Redesigning a nanobody against the FAD assembly factor SdhE

The surface this nanobody covers is a mostly helical patch with an adjoining loop, where leucines, aromatic rings and a proline lie among glutamates. It belongs to SdhE, an FAD assembly factor from Alphaproteobacteria.

Target sequence: MTDASRTPGSQSIPKGAARDSRRKKVLFRCWHRGMKEMDLLLGGFADAEIDSLDEKEMQELEHLLTAHDQDLYAWMTGRKPLPQEWDGPLYRRIIAYHEKAGPAGFSK

Starting nanobody: QLQLVESGGGLVQAGGSMRLSCAASRNTDLYFVGWHRQAPGKQRELVAKIFLTSTTYADSVKGRFTISRDNTKNTVYLQMNSLKVEDTAVYYCAAYDLDSGDTYWGQGTQVTVSS

In silico complex, binder last:
């Protein structure tokens, strides 16, 4: 009857809603890097968090996925300093996720 | 299969120091590693961990214990200073291997702190 909701480009997925095709594609790209370590680091994060990312975080993640895996791995592990142009809130959120969640094996 | 072998445990007087080592049996990246301990009659508890570049300690050991790693030697260390009788436990090394996606545990090394 009245117009559709005008909530502009929902930054995250409402509870119970189906995942949109953009998030499905990004999730697929996170798991299919071609480097096992990066699959686990990016895919593990995306499995847990992709539906809660807002628009800026989605854009930052999509940009981050254009970096070469060897560089991402070196930055995330501290082998190389993270360049300032890559140091954003989404990158820091990925690192914080891994610091917090941790592999389940440490509980047993 | 990755094996983790702890060493450096033994008997030490209260106030003393001890360094534990944990060697991995093959080359692996040690970016999710930690030390746990289990005292008699108690549940195993996290002592210290390094996840990527971030280090975390249990409150009971902060300022006294230091975890470190040397990826060129595939080894994780726990430096324990100002030891107390309550630090007496079996100490276990754990590592999550990004290559396999599995977590591995050592068999443990006994640390006994005498008063």
């Amino acid at each position: 009857m009245t117009d559709a909701s005008r909530t502009p480009g929902s930054q995250s997925i409402p509870k119970g809603a189906a995942r949109d095709s953009r998030r499905k594609k990004v999730l697929f790209r996170c798991w299919h890097r071609g480097m096992k370590e990066m699959d686990l680091l990016l895919g593990g994060f995306a499995d847990a968090e992709i539906d809660s990312l807002d628009e800026k975080e989605m854009q930052e993640l999509e940009h981050l996925l254009t970096a070469h895996d060897q560089d991402l791995y070196a930055w995330m592990t501290g082998r190389k300093p993270l360049p300032q142009e890559w140091d954003g809130p989404l990158y820091r959120r990925i690192i914080a996720y891994h610091e917090k969640a941790g592999p389940a094996g440490f509980s047993k | 299969q990755l094996q983790l072998v702890e060493s450096g445990g033994g008997l030490v007087q209260a106030g003393g120091s001890m360094r534990l080592s944990c060697a991995a049996s093959r080359n692996t990246d040690l970016y999710f590693v930690g030390w746990h301990r289990q005292a008699p009659g108690k549940q195993r508890e996290l002592v210290a961990k390094i996840f990527l570049t971030s280090t975390t300690y249990a409150d009971s050991v902060k300022g006294r214990f230091t975890i470190s790693r040397d990826n060129t030697k595939n080894t994780v260390y726990l430096q324990m200073n100002s030891l107390k009788v309550e630090d007496t436990a079996v100490y276990y090394c754990a590592a999550y291997d990004l290559d396999s996606g599995d977590t591995y545990w050592g068999q443990g090394t006994q640390v006994t702190v005498s008063s």

All structures and binding changes here are computed, not measured, and reflect how a structure prediction model judges each variant's interface. Residues are numbered sequentially along each chain, without an antibody numbering scheme. Mutations are always in the binder, and each trial builds on the running best, initially the starting nanobody.

What does G101R do in CDR3, where the glycine only grazes the target's L40? The mutation is predicted to be severely damaging. The variant has no reliable placement on the target, so there are no new contacts to explain why. One possibility is that, in this design, the loop needs glycine's flexibility or small size.

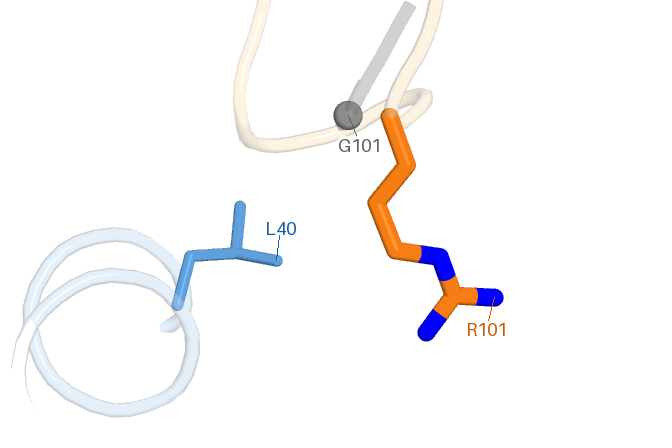
G101R is overlaid on the earlier pose beside target L40, with the old residue gray, the new one orange and the target's residues blue. Only one of the repeated predictions is pictured each time, with dashes for its possible hydrogen bonds; the text goes by what most predictions agree on, which may be fewer bonds.

How does T103H fare, replacing a CDR3 threonine that rests against the target's G105? The modelled interface deteriorates sharply, and the binder's position becomes uncertain. A histidine ring may be too bulky this close to the target's backbone.

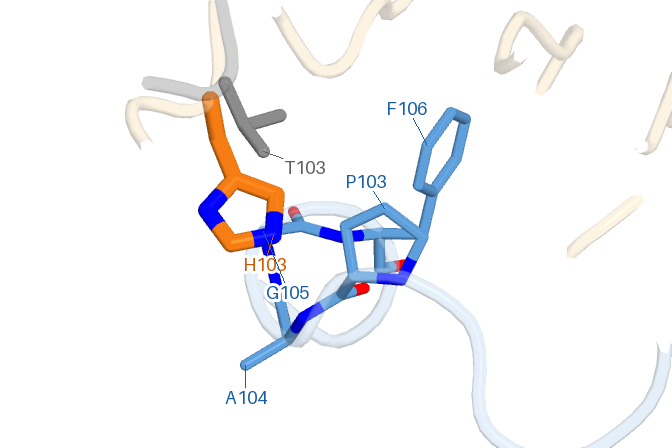
T103H is laid onto the earlier pose near target P103, A104, G105 and F106.

What if S54R, Y96R and L98F come together? S54 in CDR2 touches the target's E99, while in CDR3, Y96 meets target P103 and L98 lies among target E37, L40, L41 and Y73. The variant is expected to be a far weaker binder, with no dependable bound structure. Crowding around the leucine's site could contribute, as could either new charge.

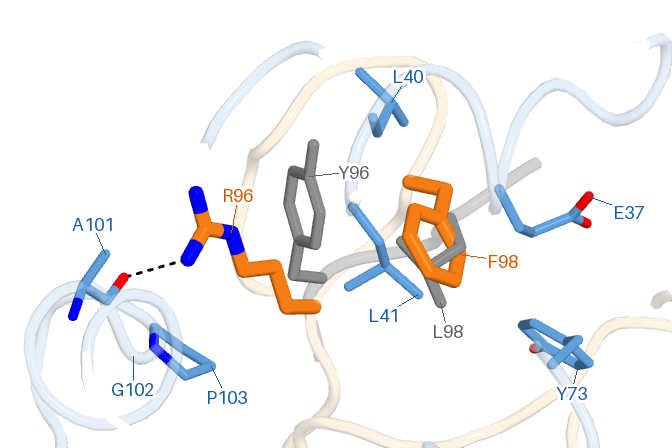
L98F and Y96R appear with target residues including E37, L40, L41, Y73 and P103.

Does the picture change with S54N, L98V and G101I, at positions facing the target's E99, its patch around L41, and its L40, respectively? The set is predicted to be strongly deleterious, and no clear docking emerges. Valine may fall short of surfaces that leucine reaches, though its effect cannot be separated from the others.

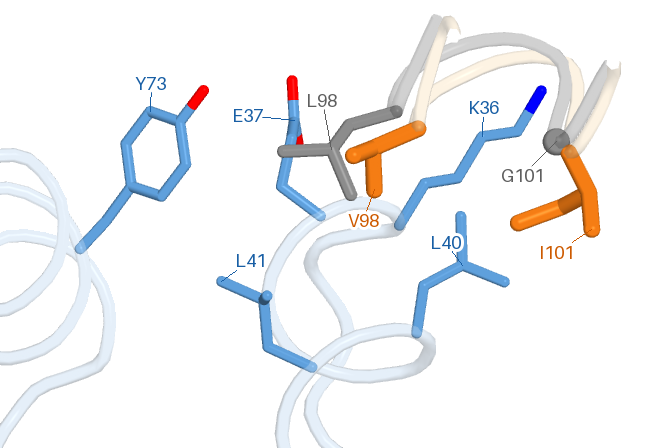
L98V and G101I are superimposed on the earlier pose with target K36, E37, L40, L41 and Y73.

What follows from G34K, Y96N and G101N? G34 in CDR1 brushes the target's F106, Y96 leans on its P103, and G101 skims its L40. The modelled interface deteriorates greatly, leaving no trustworthy contacts to inspect. Lysine might be hard to accommodate where there was no side chain at all.

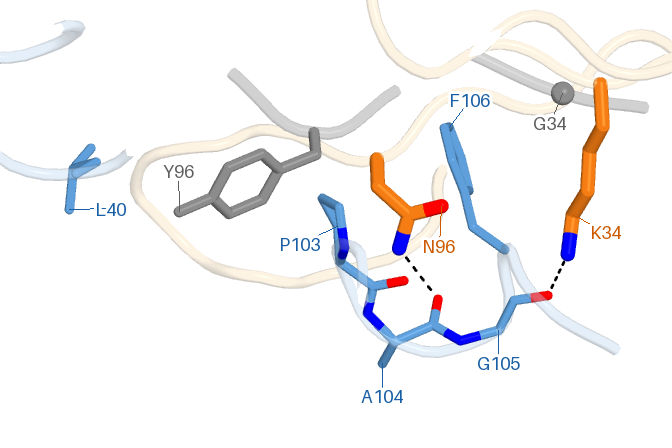
Y96N and G34K are shown with target L40 and P103 through F106.

How do D29Q, Y31W and S54T compare? In CDR1, D29 hydrogen bonds to the target's Y73 but sits near its similarly charged E37, and Y31 lies against target Y73 and T77. S54 touches target E99. This variant is expected to be a weaker binder. Q29 and W31 both hydrogen bond to target Y73, and T54 to target E99, but neither CDR1 position still packs against Y73, and the binder's R44 loses its bond to the backbone of target K108. The added hydrogen bonds apparently do not repay those losses.

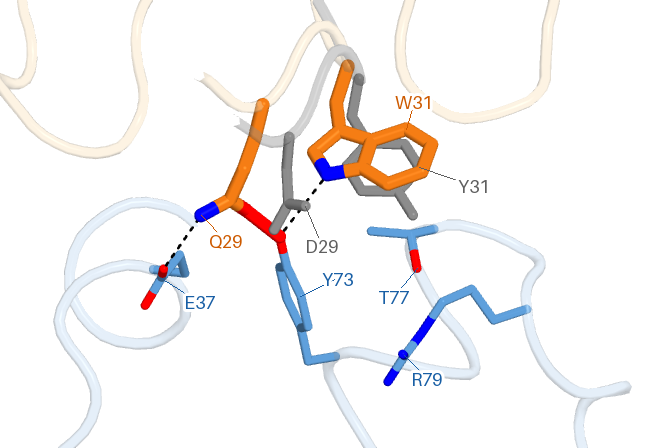
Y31W and D29Q are drawn with target E37, Y73, T77 and R79.

What about F51L, A95W and Y96F? F51 in CDR2 spreads across the target's E99, G102, P103 and F106, A95 in CDR3 just reaches that F106, and Y96 contacts that P103. The combination is predicted to be highly damaging and yields no settled complex. Alanine to tryptophan is the largest change in volume, making it a suspect, but it is not tested alone.

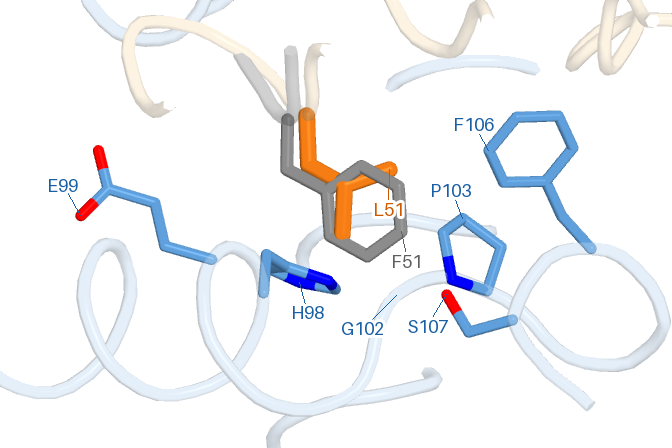
F51L is shown among target H98, E99, G102, P103, F106 and S107.

Where do F32Y, T56Y and T103N lead? F32 in CDR1 nestles against the target's L41, H98 and P103, T56 in CDR2 has no regular partner, and T103 meets target G105. A much weaker binder is expected, and its orientation is unresolved. Burying tyrosine's hydroxyl at position 32 could be one cost.

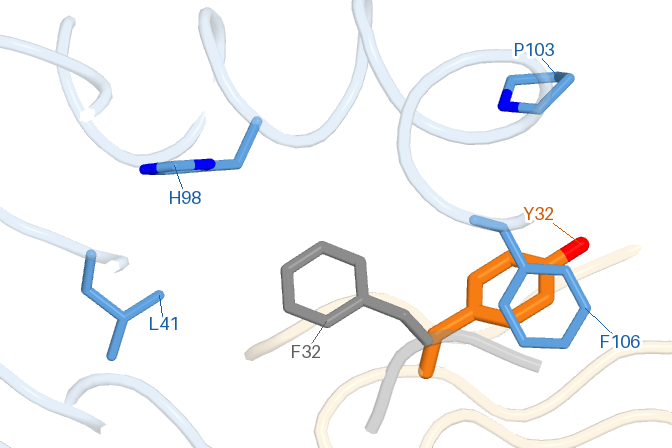
F32Y appears beside target L41, H98, P103 and F106.

And if F32Y comes instead with L52N and G101D? L52 in CDR2 lightly touches the target's L41, M76, I95 and H98, while F32 and G101 have the neighbours already described. The outcome is predicted to be severely deleterious, with no credible placement. All three mutations add polarity beside largely nonpolar surfaces, a plausible shared problem.

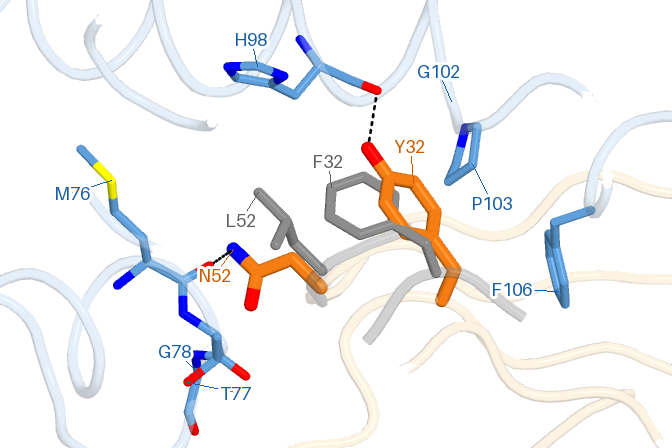
F32Y and L52N are shown with target residues including M76, H98, P103 and F106.

What happens with L52F, T53Y and D99W? L52 borders the target's hydrophobic cluster around M76, T53 rests on its T77, and D99 in CDR3 lies near the negative charge of its E37. The modelled interface deteriorates badly, and no firm arrangement is found. Three added aromatic side chains may demand too much room, whatever the gain from removing a repulsion.

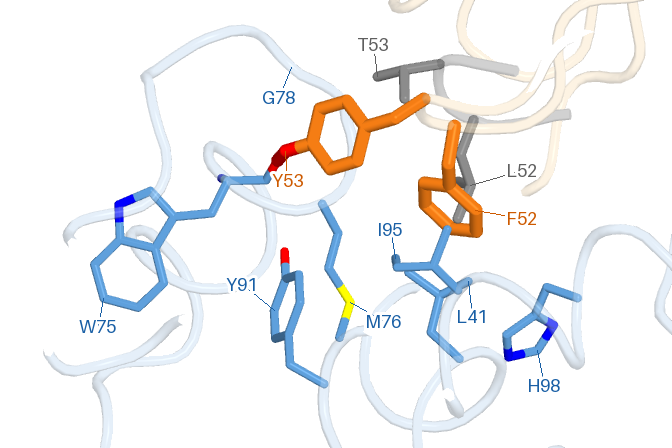
L52F and T53Y are pictured with target residues including L41, W75, M76, I95 and H98.

How does G101H behave alone, replacing the glycine at the edge of target L40? It is predicted to be very damaging, and the complex is left ill-defined. Like arginine, histidine suggests that the starting design has difficulty accepting a large side chain here.

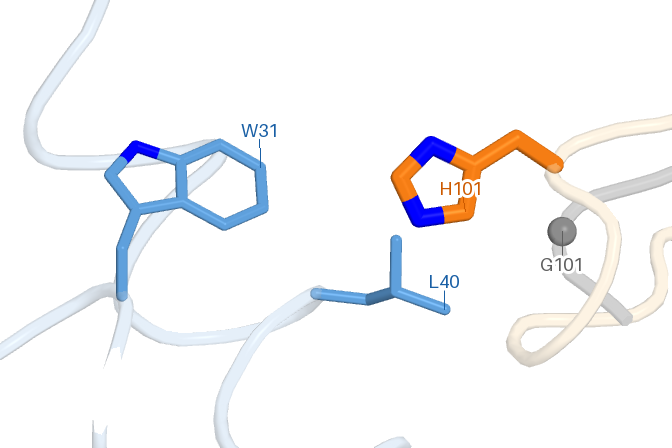
G101H is overlaid on the earlier pose near the target's W31 and L40.

What comes of S54G, Y96E and S100T? S54 and Y96 contact the target's E99 and P103, respectively, while S100 in CDR3 makes no consistent contact. The variant is expected to bind far more weakly and cannot be positioned with confidence. A charged glutamate may be a poor neighbour for the proline ring.

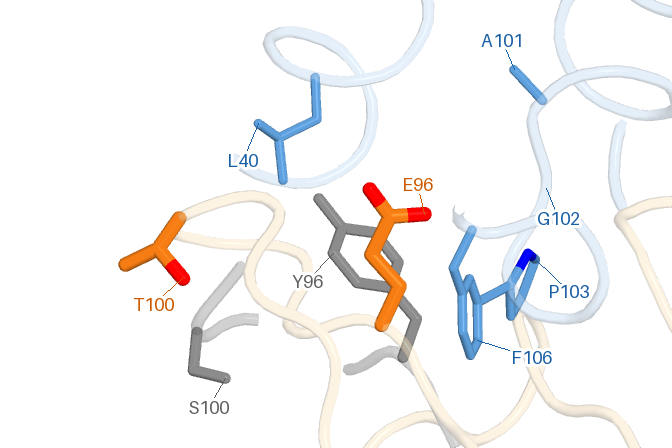
Y96E and S100T are drawn with target L40, A101, G102, P103 and F106.

What does F51V do by itself, removing the ring that covers the target's E99, G102, P103 and F106? It is predicted to be advantageous, and this variant becomes the running best. V51 fits against target H98 and E99. The binder's K49 gains a salt bridge to E99, and its L52 now packs against target L41 and I95, although F32 leaves target P103 and R44 loses its bond to target K108. The smaller side chain seems to let its CDR2 neighbours settle closer.

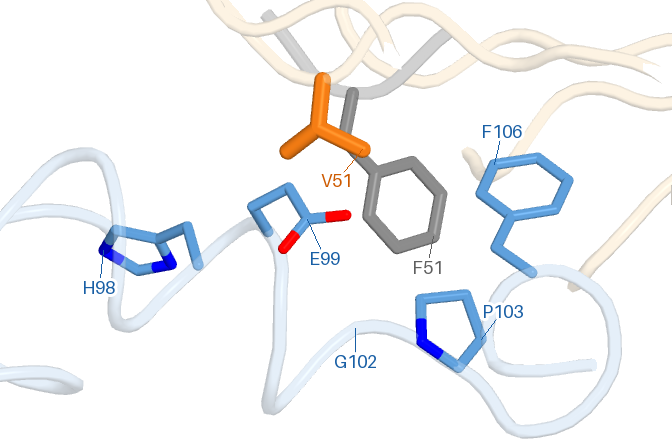
F51V is shown with target H98, E99, G102, P103 and F106.

With V51 in place, what is the effect of N27D, Y31R and L52N? N27 in CDR1 has no stable partner, Y31 lies on the target's Y73 and T77 and hydrogen bonds to its R79, and L52 sits among target L41, M76, I95 and H98. The modelled interface deteriorates steeply, with no reliable geometry. Losing leucine's hydrophobic packing is a likely cost, and the new arginine might repel target R79.

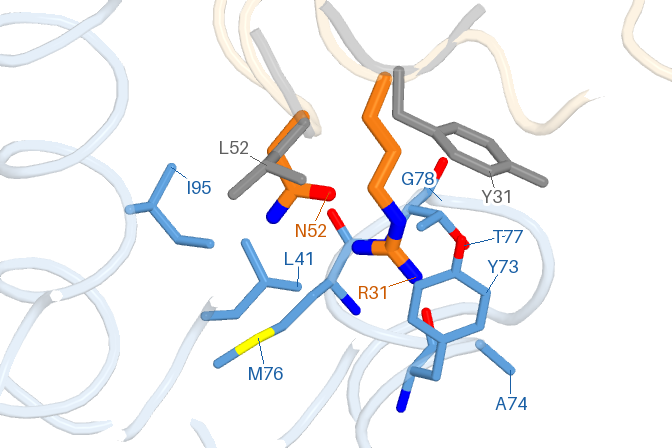
L52N and Y31R are laid onto the earlier pose with target residues including L41, Y73, M76, T77 and I95.

How do K49W, L98N and D99Q fare? K49 in CDR2 forms a salt bridge with the target's E99 and bonds to the backbone of its E99 and F106. L98 contacts target E37, L40 and L41, and D99 grazes target K36. The set is predicted to be strongly deleterious, and no convincing complex forms. Removing both a charged anchor and a hydrophobic contact may be responsible.

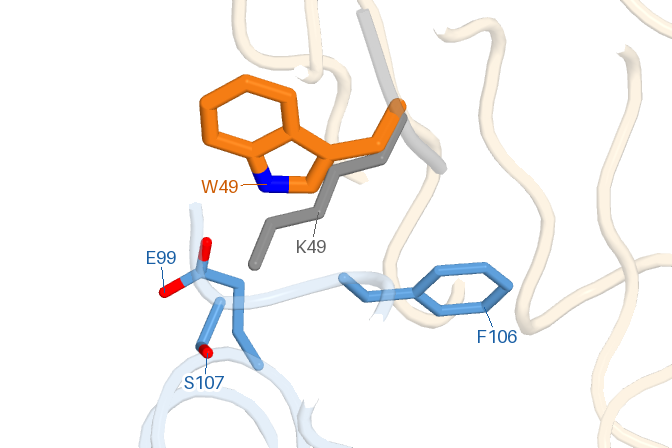
K49W is superimposed on the earlier pose beside target E99, F106 and S107.

What results from N27D, F32W and G101R? In the running best, F32 touches the target's L41 and F106, while N27 and G101 have no lasting contacts. The combination is predicted to be beneficial, and all three mutations join the running best. D27 forms a salt bridge with target R79, W32 lies against target P103, and R101 rests on target L40 while hydrogen bonding to the backbone of target F106. The binder's Y31 leaves target Y73. No single mutation can take the credit. G101R was predicted to be severely damaging alone, so its fit probably depends on V51 or on its two companions.

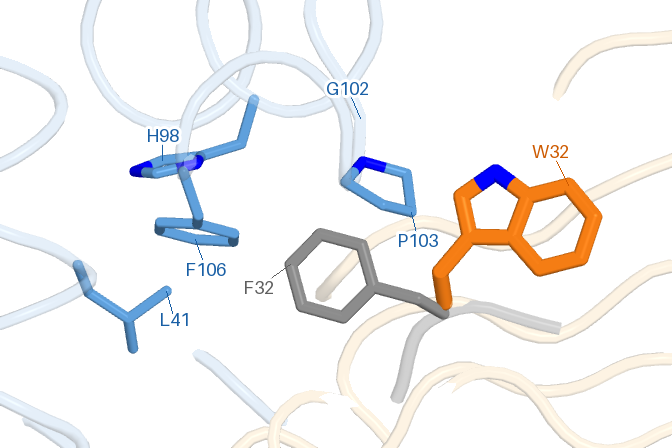
F32W appears with target L41, H98, G102, P103 and F106.

What do Y96T, D97S and S100T do to CDR3? Y96 presses on the target's P103 and F106, whereas D97 and S100 have no regular partners. The modelled interface improves, and all three are carried into the running best. The new residues only skim the target, so their own contacts explain little. Elsewhere, W32 gains packing with target G102, R101 with target F106, and L98 with target Y73 in place of E37. The binder's D99 also no longer sits near that glutamate. The gain may come from a loop rearrangement that eases repulsion.

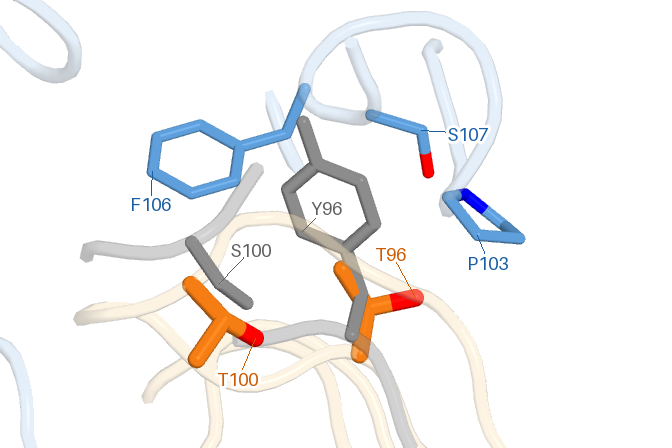
Y96T and S100T are shown near target P103, F106 and S107.

What does Y31S change, now that the tyrosine lies against the target's L41, H98 and F106 and hydrogen bonds to that H98? The variant is expected to be a weaker binder, so Y31 stays. Serine only just reaches target T77, and the binder shifts. Its H36 and K49 gain packing with target F106 and its W32 trades target G102 for H98, but D29 and L98 lose packing with target T77 and Y73, respectively. The ring probably fills space that serine cannot.

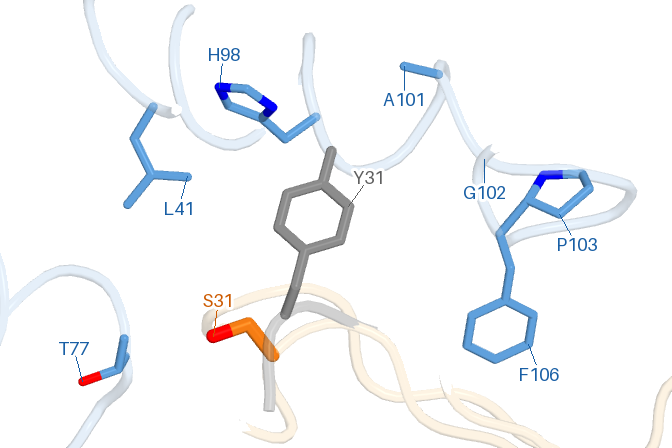
Y31S is drawn with target residues including L41, T77, H98, P103 and F106.

The best design overall carries N27D, F32W, F51V, Y96T, D97S, S100T and G101R. Its interface is confidently modelled, and it is expected to be a far stronger binder than the starting nanobody.

Final sequence: QLQLVESGGGLVQAGGSMRLSCAASRDTDLYWVGWHRQAPGKQRELVAKIVLTSTTYADSVKGRFTISRDNTKNTVYLQMNSLKVEDTAVYYCAATSLDTRDTYWGQGTQVTVSS

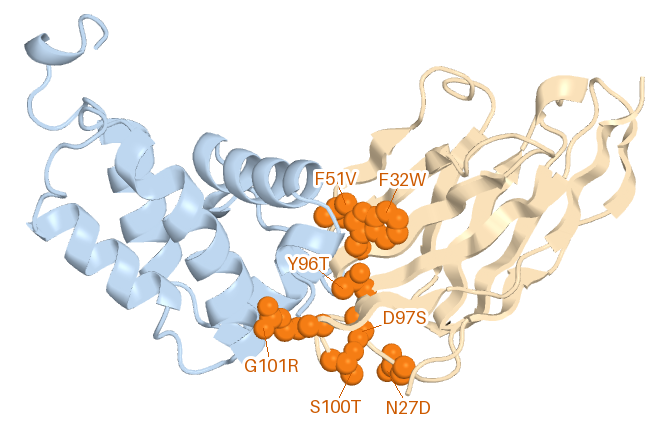
The whole final complex shows the target in pale blue and the binder in pale orange, with side chains that differ from the start as orange spheres.

Against this target, the predictions favor a hydrophobic centre built around its L41, H98 and F106. The binder supplies a tyrosine at 31 and leucines at 52 and 98, with a tryptophan at 32 over target G102 and P103. Single mutations give the clearest guidance: a compact valine is preferred to phenylalanine at 51, and tyrosine to serine at 31.

Around that centre, the predictions favor complementary charges. The binder's D27 and D29 pair with target R79, its K49 with target E99, and its D102 with target K108. Its R101 lies along target L40, F106 and K108, and its T103 hydrogen bonds to target S107. Small polar residues at 96, 97 and 100 are favored as a group.

The predictions argue against histidine at 103 and, less certainly because the mutations came in groups, against asparagine at 52 or 98, replacing K49, and leaving acidic side chains near target E37. They also disfavor a large residue at 101 in the otherwise unchanged starting design, although arginine fits there once other positions have changed.